A tyrosine on a helix of the target, a Ribosomal protein/NADH dehydrogenase domain-containing protein from Hypocreales, offers a binder both a ring to pack against and a hydroxyl to hydrogen bond with. The surrounding site combines helical residues with strands and a loop. The binder is a 119-residue nanobody, and each mutant is compared with the parent sequence, meaning the best design up to that point. All structures and binding changes are computed predictions, not experimental observations.

Target sequence: MSAKFAFAKSLKEVRFLFCQTSEQSAAVRSFLTKQYPAIKQANPNTPILLREAAGTLPKVYARFDFGTEKSQSLEGLSDKQIEDTVSGLVTKA

Starting nanobody: QVQLVETGGGLVQPGGSLRLSCAASGFFFLIYEMGWARQVPGKGLEWVSRIDKDGNTYYQDSVKGRFTISRDNAKSTVYLQMNSLKPEDTAVYYCAKYDQYRPGTVDLWGQGTQVTVSS

Co-folded model of the target and the binder:
Amino acid sequence: MSAKFAFAKSLKEVRFLFCQTSEQSAAVRSFLTKQYPAIKQANPNTPILLREAAGTLPKVYARFDFGTEKSQSLEGLSDKQIEDTVSGLVTKA
Amino acid sequence: QVQLVETGGGLVQPGGSLRLSCAASGFFFLIYEMGWARQVPGKGLEWVSRIDKDGNTYYQDSVKGRFTISRDNAKSTVYLQMNSLKPEDTAVYYCAKYDQYRPGTVDLWGQGTQVTVSS
Repeated sequence: MSAKFAFAKSLKEVRFLFCQTSEQSAAVRSFLTKQYPAIKQANPNTPILLREAAGTLPKVYARFDFGTEKSQSLEGLSDKQIEDTVSGLVTKA
Repeated sequence: QVQLVETGGGLVQPGGSLRLSCAASGFFFLIYEMGWARQVPGKGLEWVSRIDKDGNTYYQDSVKGRFTISRDNAKSTVYLQMNSLKPEDTAVYYCAKYDQYRPGTVDLWGQGTQVTVSS
């Protein structure tokens, strides 16, 4: 189990948005294919939504206590950059 | 090409077992709820089983304890293990891909595979 994706206690939901065919979302799709099962297993009680929409640019959202939401564009990022970005977003309040 | 292809149907005696496979292609399999429905001759289509992206499973009451749905995301394949088969399980079995945004809505069906349970 990797502490890199141990979600912050205040984190209520994570949502990924991406296109299922575009080049701009290829790295996000690769990241999810490789790591989603482990991330979900480490955080079984926190909803993780994987939402596709045609033509959309890749983005991740984290919703916290009291209606606070943070988001980060994943456009142009490599698999490793996506990993680091997502880890930073979900492990910090 | 977006498609679902079922295999594994056939003729089996009551009490027997079959394993159905549904190979998916042309879409990002990981994110979709998948399932099975069946059509008994002369009757409408009925829901059998579903499995979500996280592996949670759901079954029609008449098949609980006898059927097991599973998925292999690396192979983009969903399975239906059917044990203790009864003549009333005779049907064409269809693989289903559920729409991500309209709950309970199937947006793609496979071609179907015949299961016949007969002495």

Numbering is sequential along each chain and follows no antibody scheme. Initially, the binder's CDR1 covers target F18, Q20, R29, L32, L50 and E52 and reaches the tyrosine, Y36. CDR2 hydrogen bonds to Y36, and CDR3 to the backbone of target L50 and E52.

Mutant F27S+D54T replaces binder F27, which grazes target Q20, and D54, which hydrogen bonds to target Y36 and rests against K40. In the model, the pair appears to compromise binding severely. No reliable binding mode emerges, so the loss of the aspartate's hydrogen bond is only a possible cause.

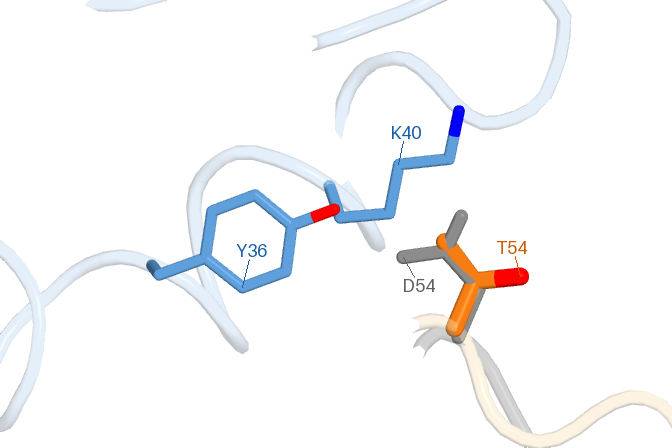
D54T is laid onto the parent's pose near target Y36 and K40, with the old side chain gray, the new one orange and target residues blue. Here and below, any dashes link polar atoms that lie close in one sampled model; the text follows the consensus of the predictions, so the two can differ.

K53I+G55L alters CDR2, where K53 contacts target Y36 and L50 and hydrogen bonds to Y36 and the I48 backbone, while G55 has no lasting contact. With these mutations, predicted affinity rises. I53 packs against target Y36 and L55 reaches P37, suggesting that nonpolar contact with the helix outweighs the lost hydrogen bonds. Both mutations are carried forward.

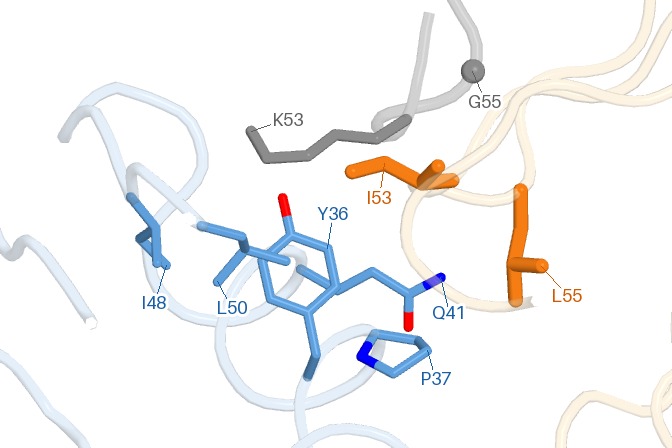
K53I+G55L is shown with target Y36, P37, Q41, I48 and L50.

I53N+L55G+D99S changes the binder residues lying on target Y36 and P37, along with D99 in CDR3, which has no steady partner. Of the two sequences, the parent is the better predicted binder. N53 only brushes target Y36 and L50, and neither G55 nor S99 engages the target, so reduced packing on the helix is the likely cost.

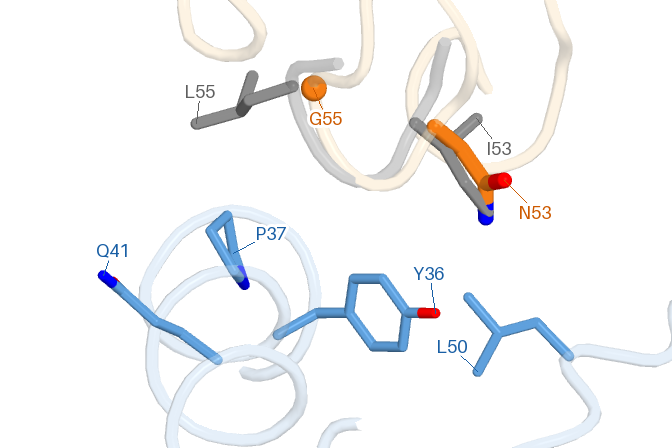
I53N and L55G are shown with target Y36, P37, Q41 and L50.

In F27L+I31L+L55Y, the outgoing F27 grazes target Q20, I31 sits against Q20, L50 and E52, and L55 lies on P37. The computation suggests that this combination compromises binding. The replacements keep those contacts and L31 adds target F18, so the contacts do not explain the decline.

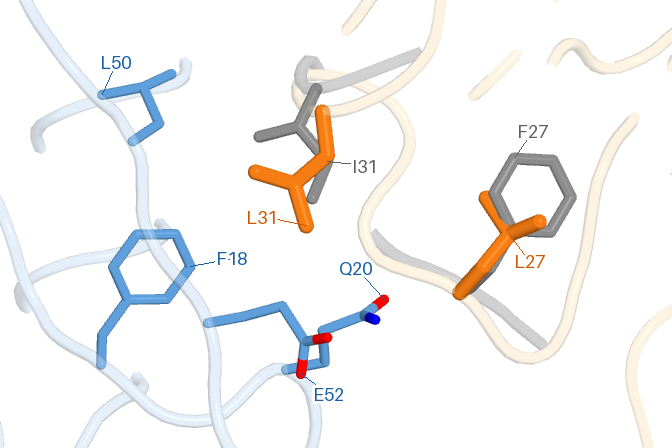
I31L and F27L are shown with target F18, Q20, L50 and E52.

D54I+L55Y replaces the binder aspartate that engages target Y36 and K40, and the leucine on P37. Predicted affinity falls sharply, and the model cannot place the nanobody with confidence. Because Y55 still reaches target P37 in the preceding mutant, suspicion falls on I54, whose side chain cannot hydrogen bond.

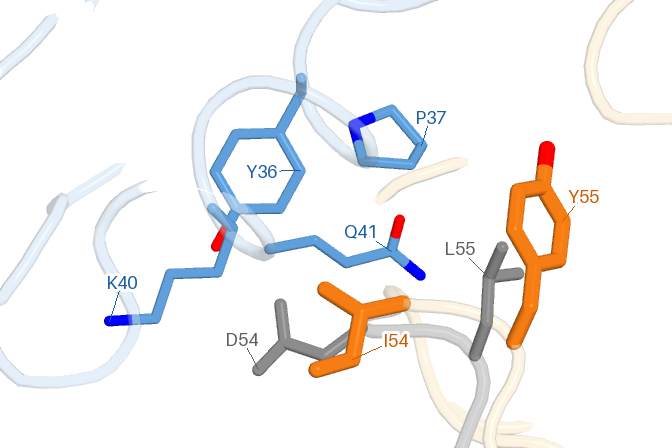
D54I+L55Y is shown with target Y36, P37, K40 and Q41.

I53N alone exchanges the binder isoleucine on target Y36 for a polar residue of similar size. Between parent and mutant, the model favors the parent. N53 makes only glancing contact with target Y36 and L50, which suggests that an amide covers the aromatic ring less effectively than a branched hydrocarbon does.

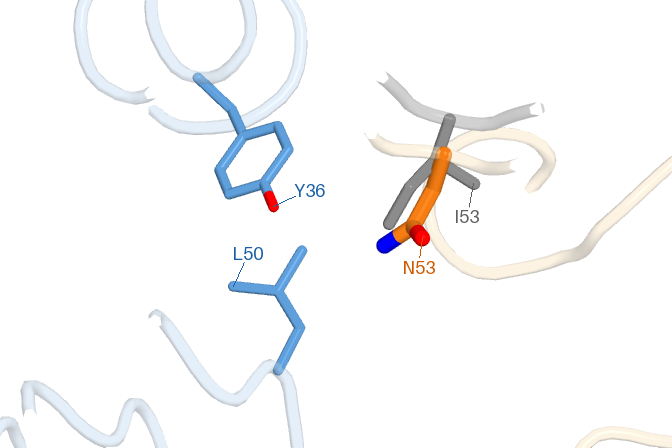
I53N is shown with target Y36 and L50.

F28E changes a CDR1 residue that packs against target F18, Q20 and R29 and hydrogen bonds to Q20 through its backbone. The mutation appears to weaken modelled binding greatly, leaving no dependable pose. Although glutamate could in principle pair with target R29, it probably cannot replace a ring beside the nonpolar F18.

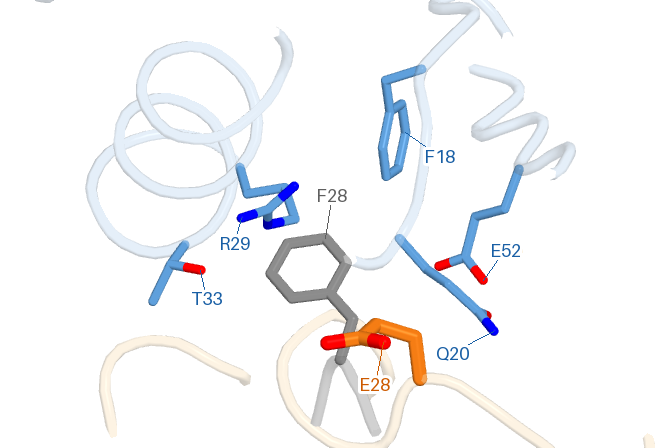
F28E is shown with target F18, Q20, R29, T33 and E52.

I31W enlarges the CDR1 side chain that meets target Q20, L50 and E52. With tryptophan here, computed affinity drops steeply. No convincing complex forms, plausibly because the indole is too large for the space against the strand.

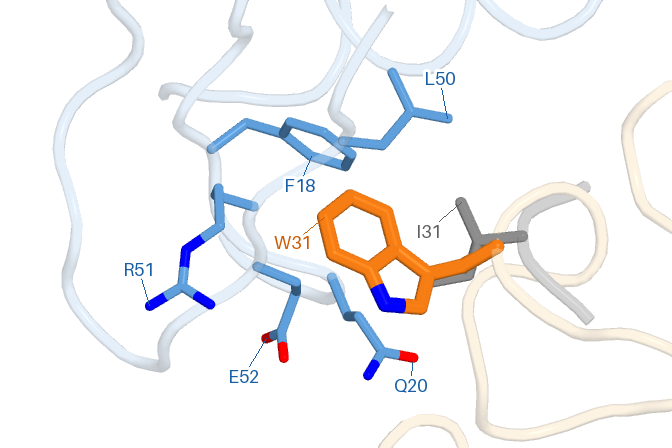
I31W is shown with target F18, Q20, L50, R51 and E52.

F27Y+Q100L+Y101P spans CDR1 and CDR3. In the current parent, F27 grazes target Q20, Q100 has no steady contact and Y101 only skims target E52. Of the two sequences, the mutant is predicted to bind better, and it becomes the parent. L100 lightly touches target E52, while Y27 and P101 have no stable partners, leaving the gain unexplained by contacts.

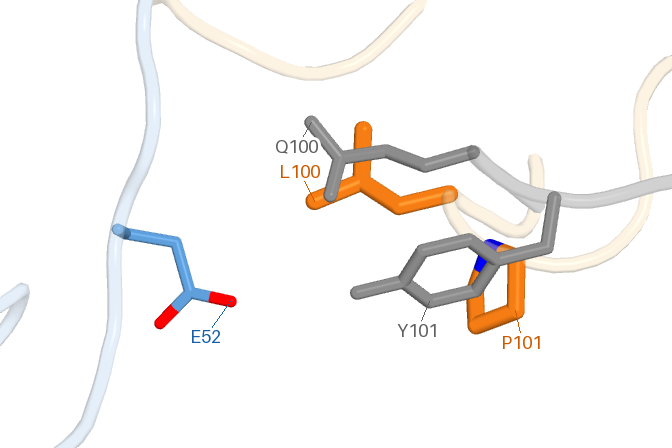
Q100L and Y101P are shown with target E52.

F29L+L55G replaces binder F29, which makes no consistent contact, and removes the side chain on target P37. In the model, binding appears to suffer heavily. Neither new residue engages the target. Binder L30 loses target L32, which F28 picks up, and D54 stops packing against Y36. Losing the P37 contact may loosen the wider interface, though F29L could also reshape CDR1.

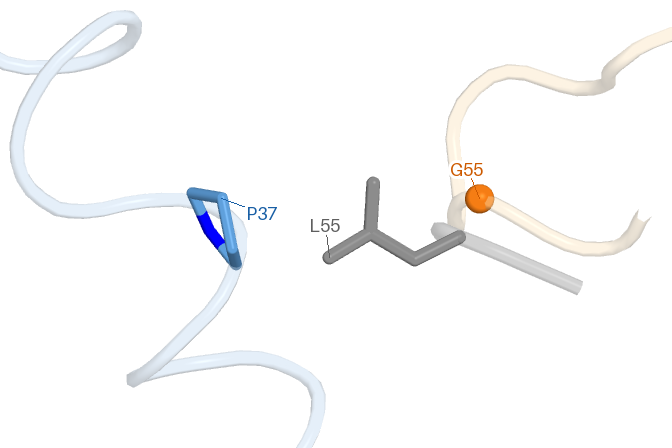
L55G is shown with target P37.

I31T puts a smaller, polar residue where the binder now rests on target Q20 and L50. Expected affinity falls markedly. T31 keeps target L50 and both touches and hydrogen bonds to E52, while binder L30 gains L50 and F28 loses its packing on Q20. The new hydrogen bond apparently does not repay the reduced packing around the target loop.

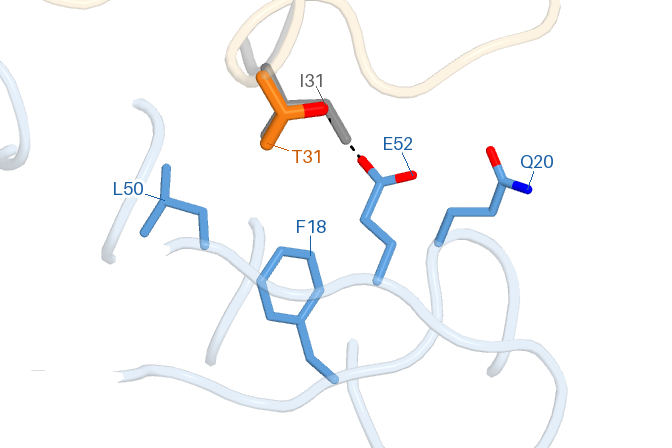
I31T is shown with target F18, Q20, L50 and E52.

I53N, now in the updated parent sequence, again replaces the isoleucine on target Y36. The parent is by far the better predicted binder. As before, N53 scarcely reaches target Y36 and L50, supporting a role for nonpolar packing in both backgrounds.

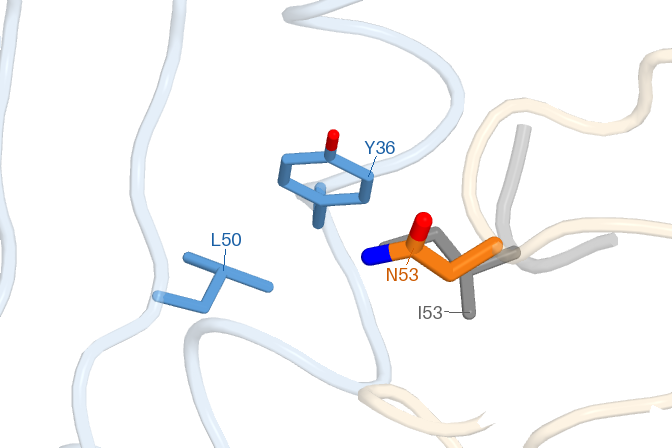
I53N is shown beside target Y36 and L50.

Y32H changes the CDR1 tyrosine that lies against target Q20 and hydrogen bonds to it. The mutation appears to compromise predicted binding. H32 retains only a faint contact, probably because the shorter side chain cannot reach far enough to make the same bond.

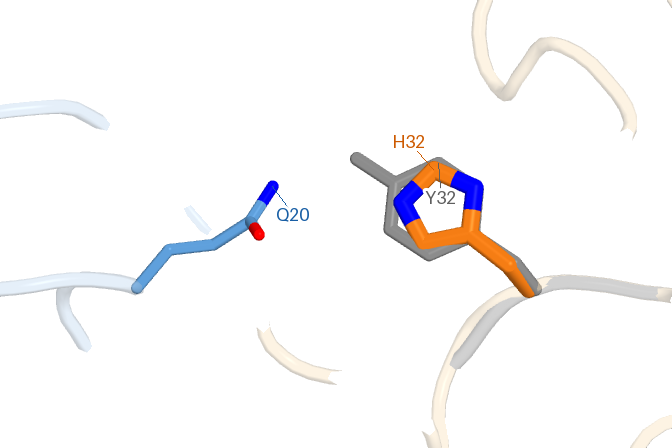
Y32H is shown with target Q20.

I53L+D54T alters both CDR2 residues on target Y36, including the aspartate that hydrogen bonds to it and contacts K40. With this pair, modelled affinity falls substantially. Both new residues still pack against Y36, and T54 keeps K40 and adds a backbone hydrogen bond to target Q41. However, the bond to Y36 disappears and binder I31 loses target Q20. The missing bond is a plausible cause, although neither mutation is tested alone.

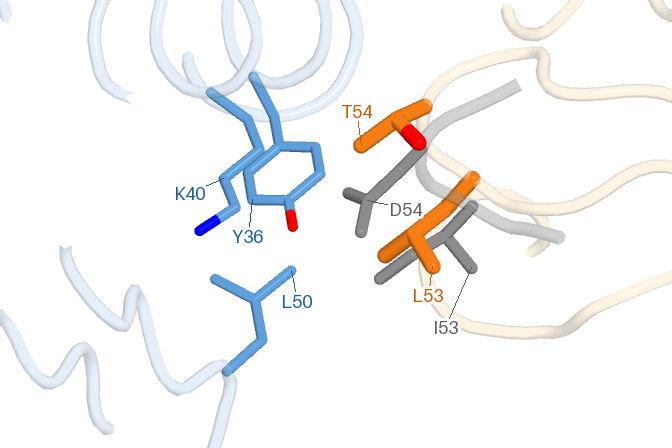
I53L+D54T is shown with target Y36, K40 and L50.

P101Y returns the starting tyrosine to a CDR3 position where proline has no steady contact. Of the two sequences, the mutant is the better predicted binder, and it is carried forward. Y101 hydrogen bonds to target E52, and binder L100 now packs against the same residue. The hydroxyl suits a carboxylate, and removing proline may also let the loop settle closer.

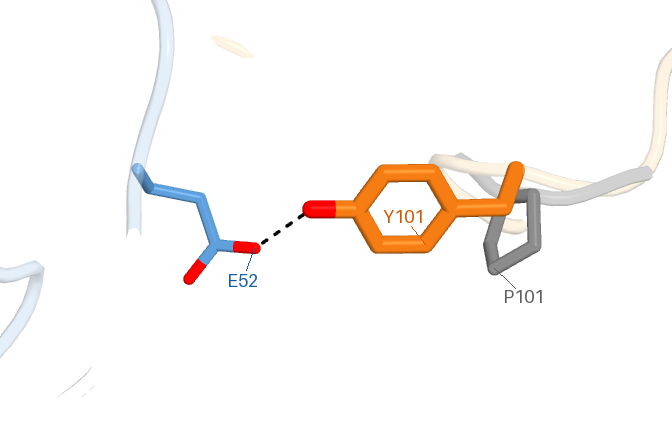
P101Y is shown with target E52.

L30V+D54W+Y101R touches all three CDRs: L30 lies on target L32 and Y36, D54 engages Y36 and K40, and Y101 bonds to E52. The computation points to a severe loss of binding. No pose is trustworthy, so shorter reach at position 30, bulk at 54 and the lost tyrosine all remain possible causes.

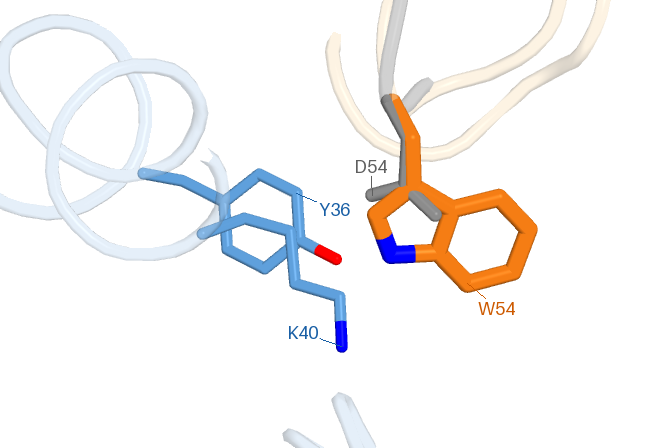
D54W is laid onto the parent's pose near target Y36 and K40.

F28P+L30Y+L100E replaces binder F28 on target F18 and R29, L30 on L32 and Y36, and L100 on E52. Predicted affinity drops sharply, and the model finds no reliable arrangement. Removing an aromatic ring, crowding the helix and placing a negative charge near target E52 could each contribute.

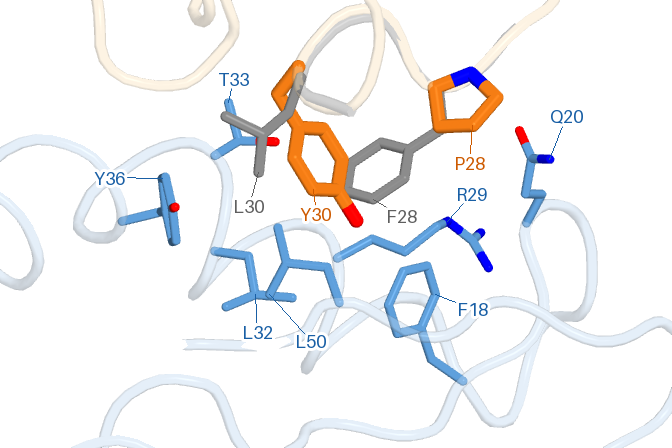
F28P and L30Y are laid onto the parent's pose near target F18, Q20, R29, L32 and Y36.

The best design of the series is the P101Y mutant, which differs from the start by F27Y+K53I+G55L+Q100L. It is predicted to bind far better than the starting nanobody, with a confidently modelled interface.

Final sequence: QVQLVETGGGLVQPGGSLRLSCAASGYFFLIYEMGWARQVPGKGLEWVSRIDIDLNTYYQDSVKGRFTISRDNAKSTVYLQMNSLKPEDTAVYYCAKYDLYRPGTVDLWGQGTQVTVSS

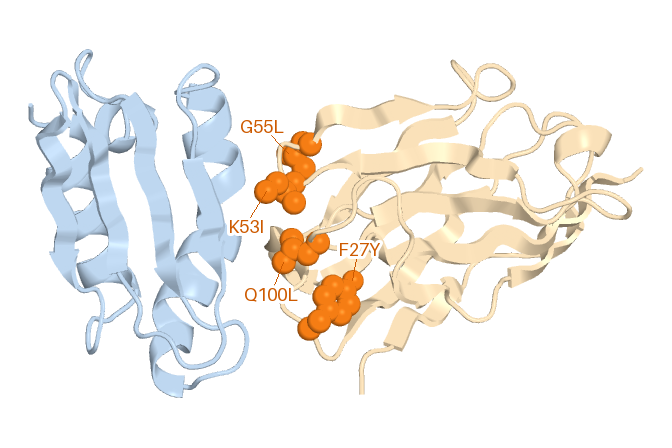
The final complex shows the target in pale blue and the binder in pale orange, with side chains that differ from the start as orange spheres.

The predictions favor a binder that combines fitted nonpolar packing with specific hydrogen bonds. In CDR1, that means aromatic F28 on target F18 and R29, aliphatic L30 on L32 and Y36, I31 on Q20 and L50, and Y32 bonding to Q20. In CDR2, they favor nonpolar I53 and hydrogen-bonding D54 on target Y36, with L55 on P37. In CDR3, they favor Y101 bonding to target E52, with L100 packed alongside. Single mutations support the choices at binder positions 28, 31, 32, 53 and 101, whereas the others rest on combinations.

The predictions disfavor glutamate at binder position 28, a much larger or a polar residue at 31, histidine at 32, asparagine at 53 and proline at 101. Replacing D54 is also best avoided, since every mutant lacking it is predicted to bind far worse than its parent.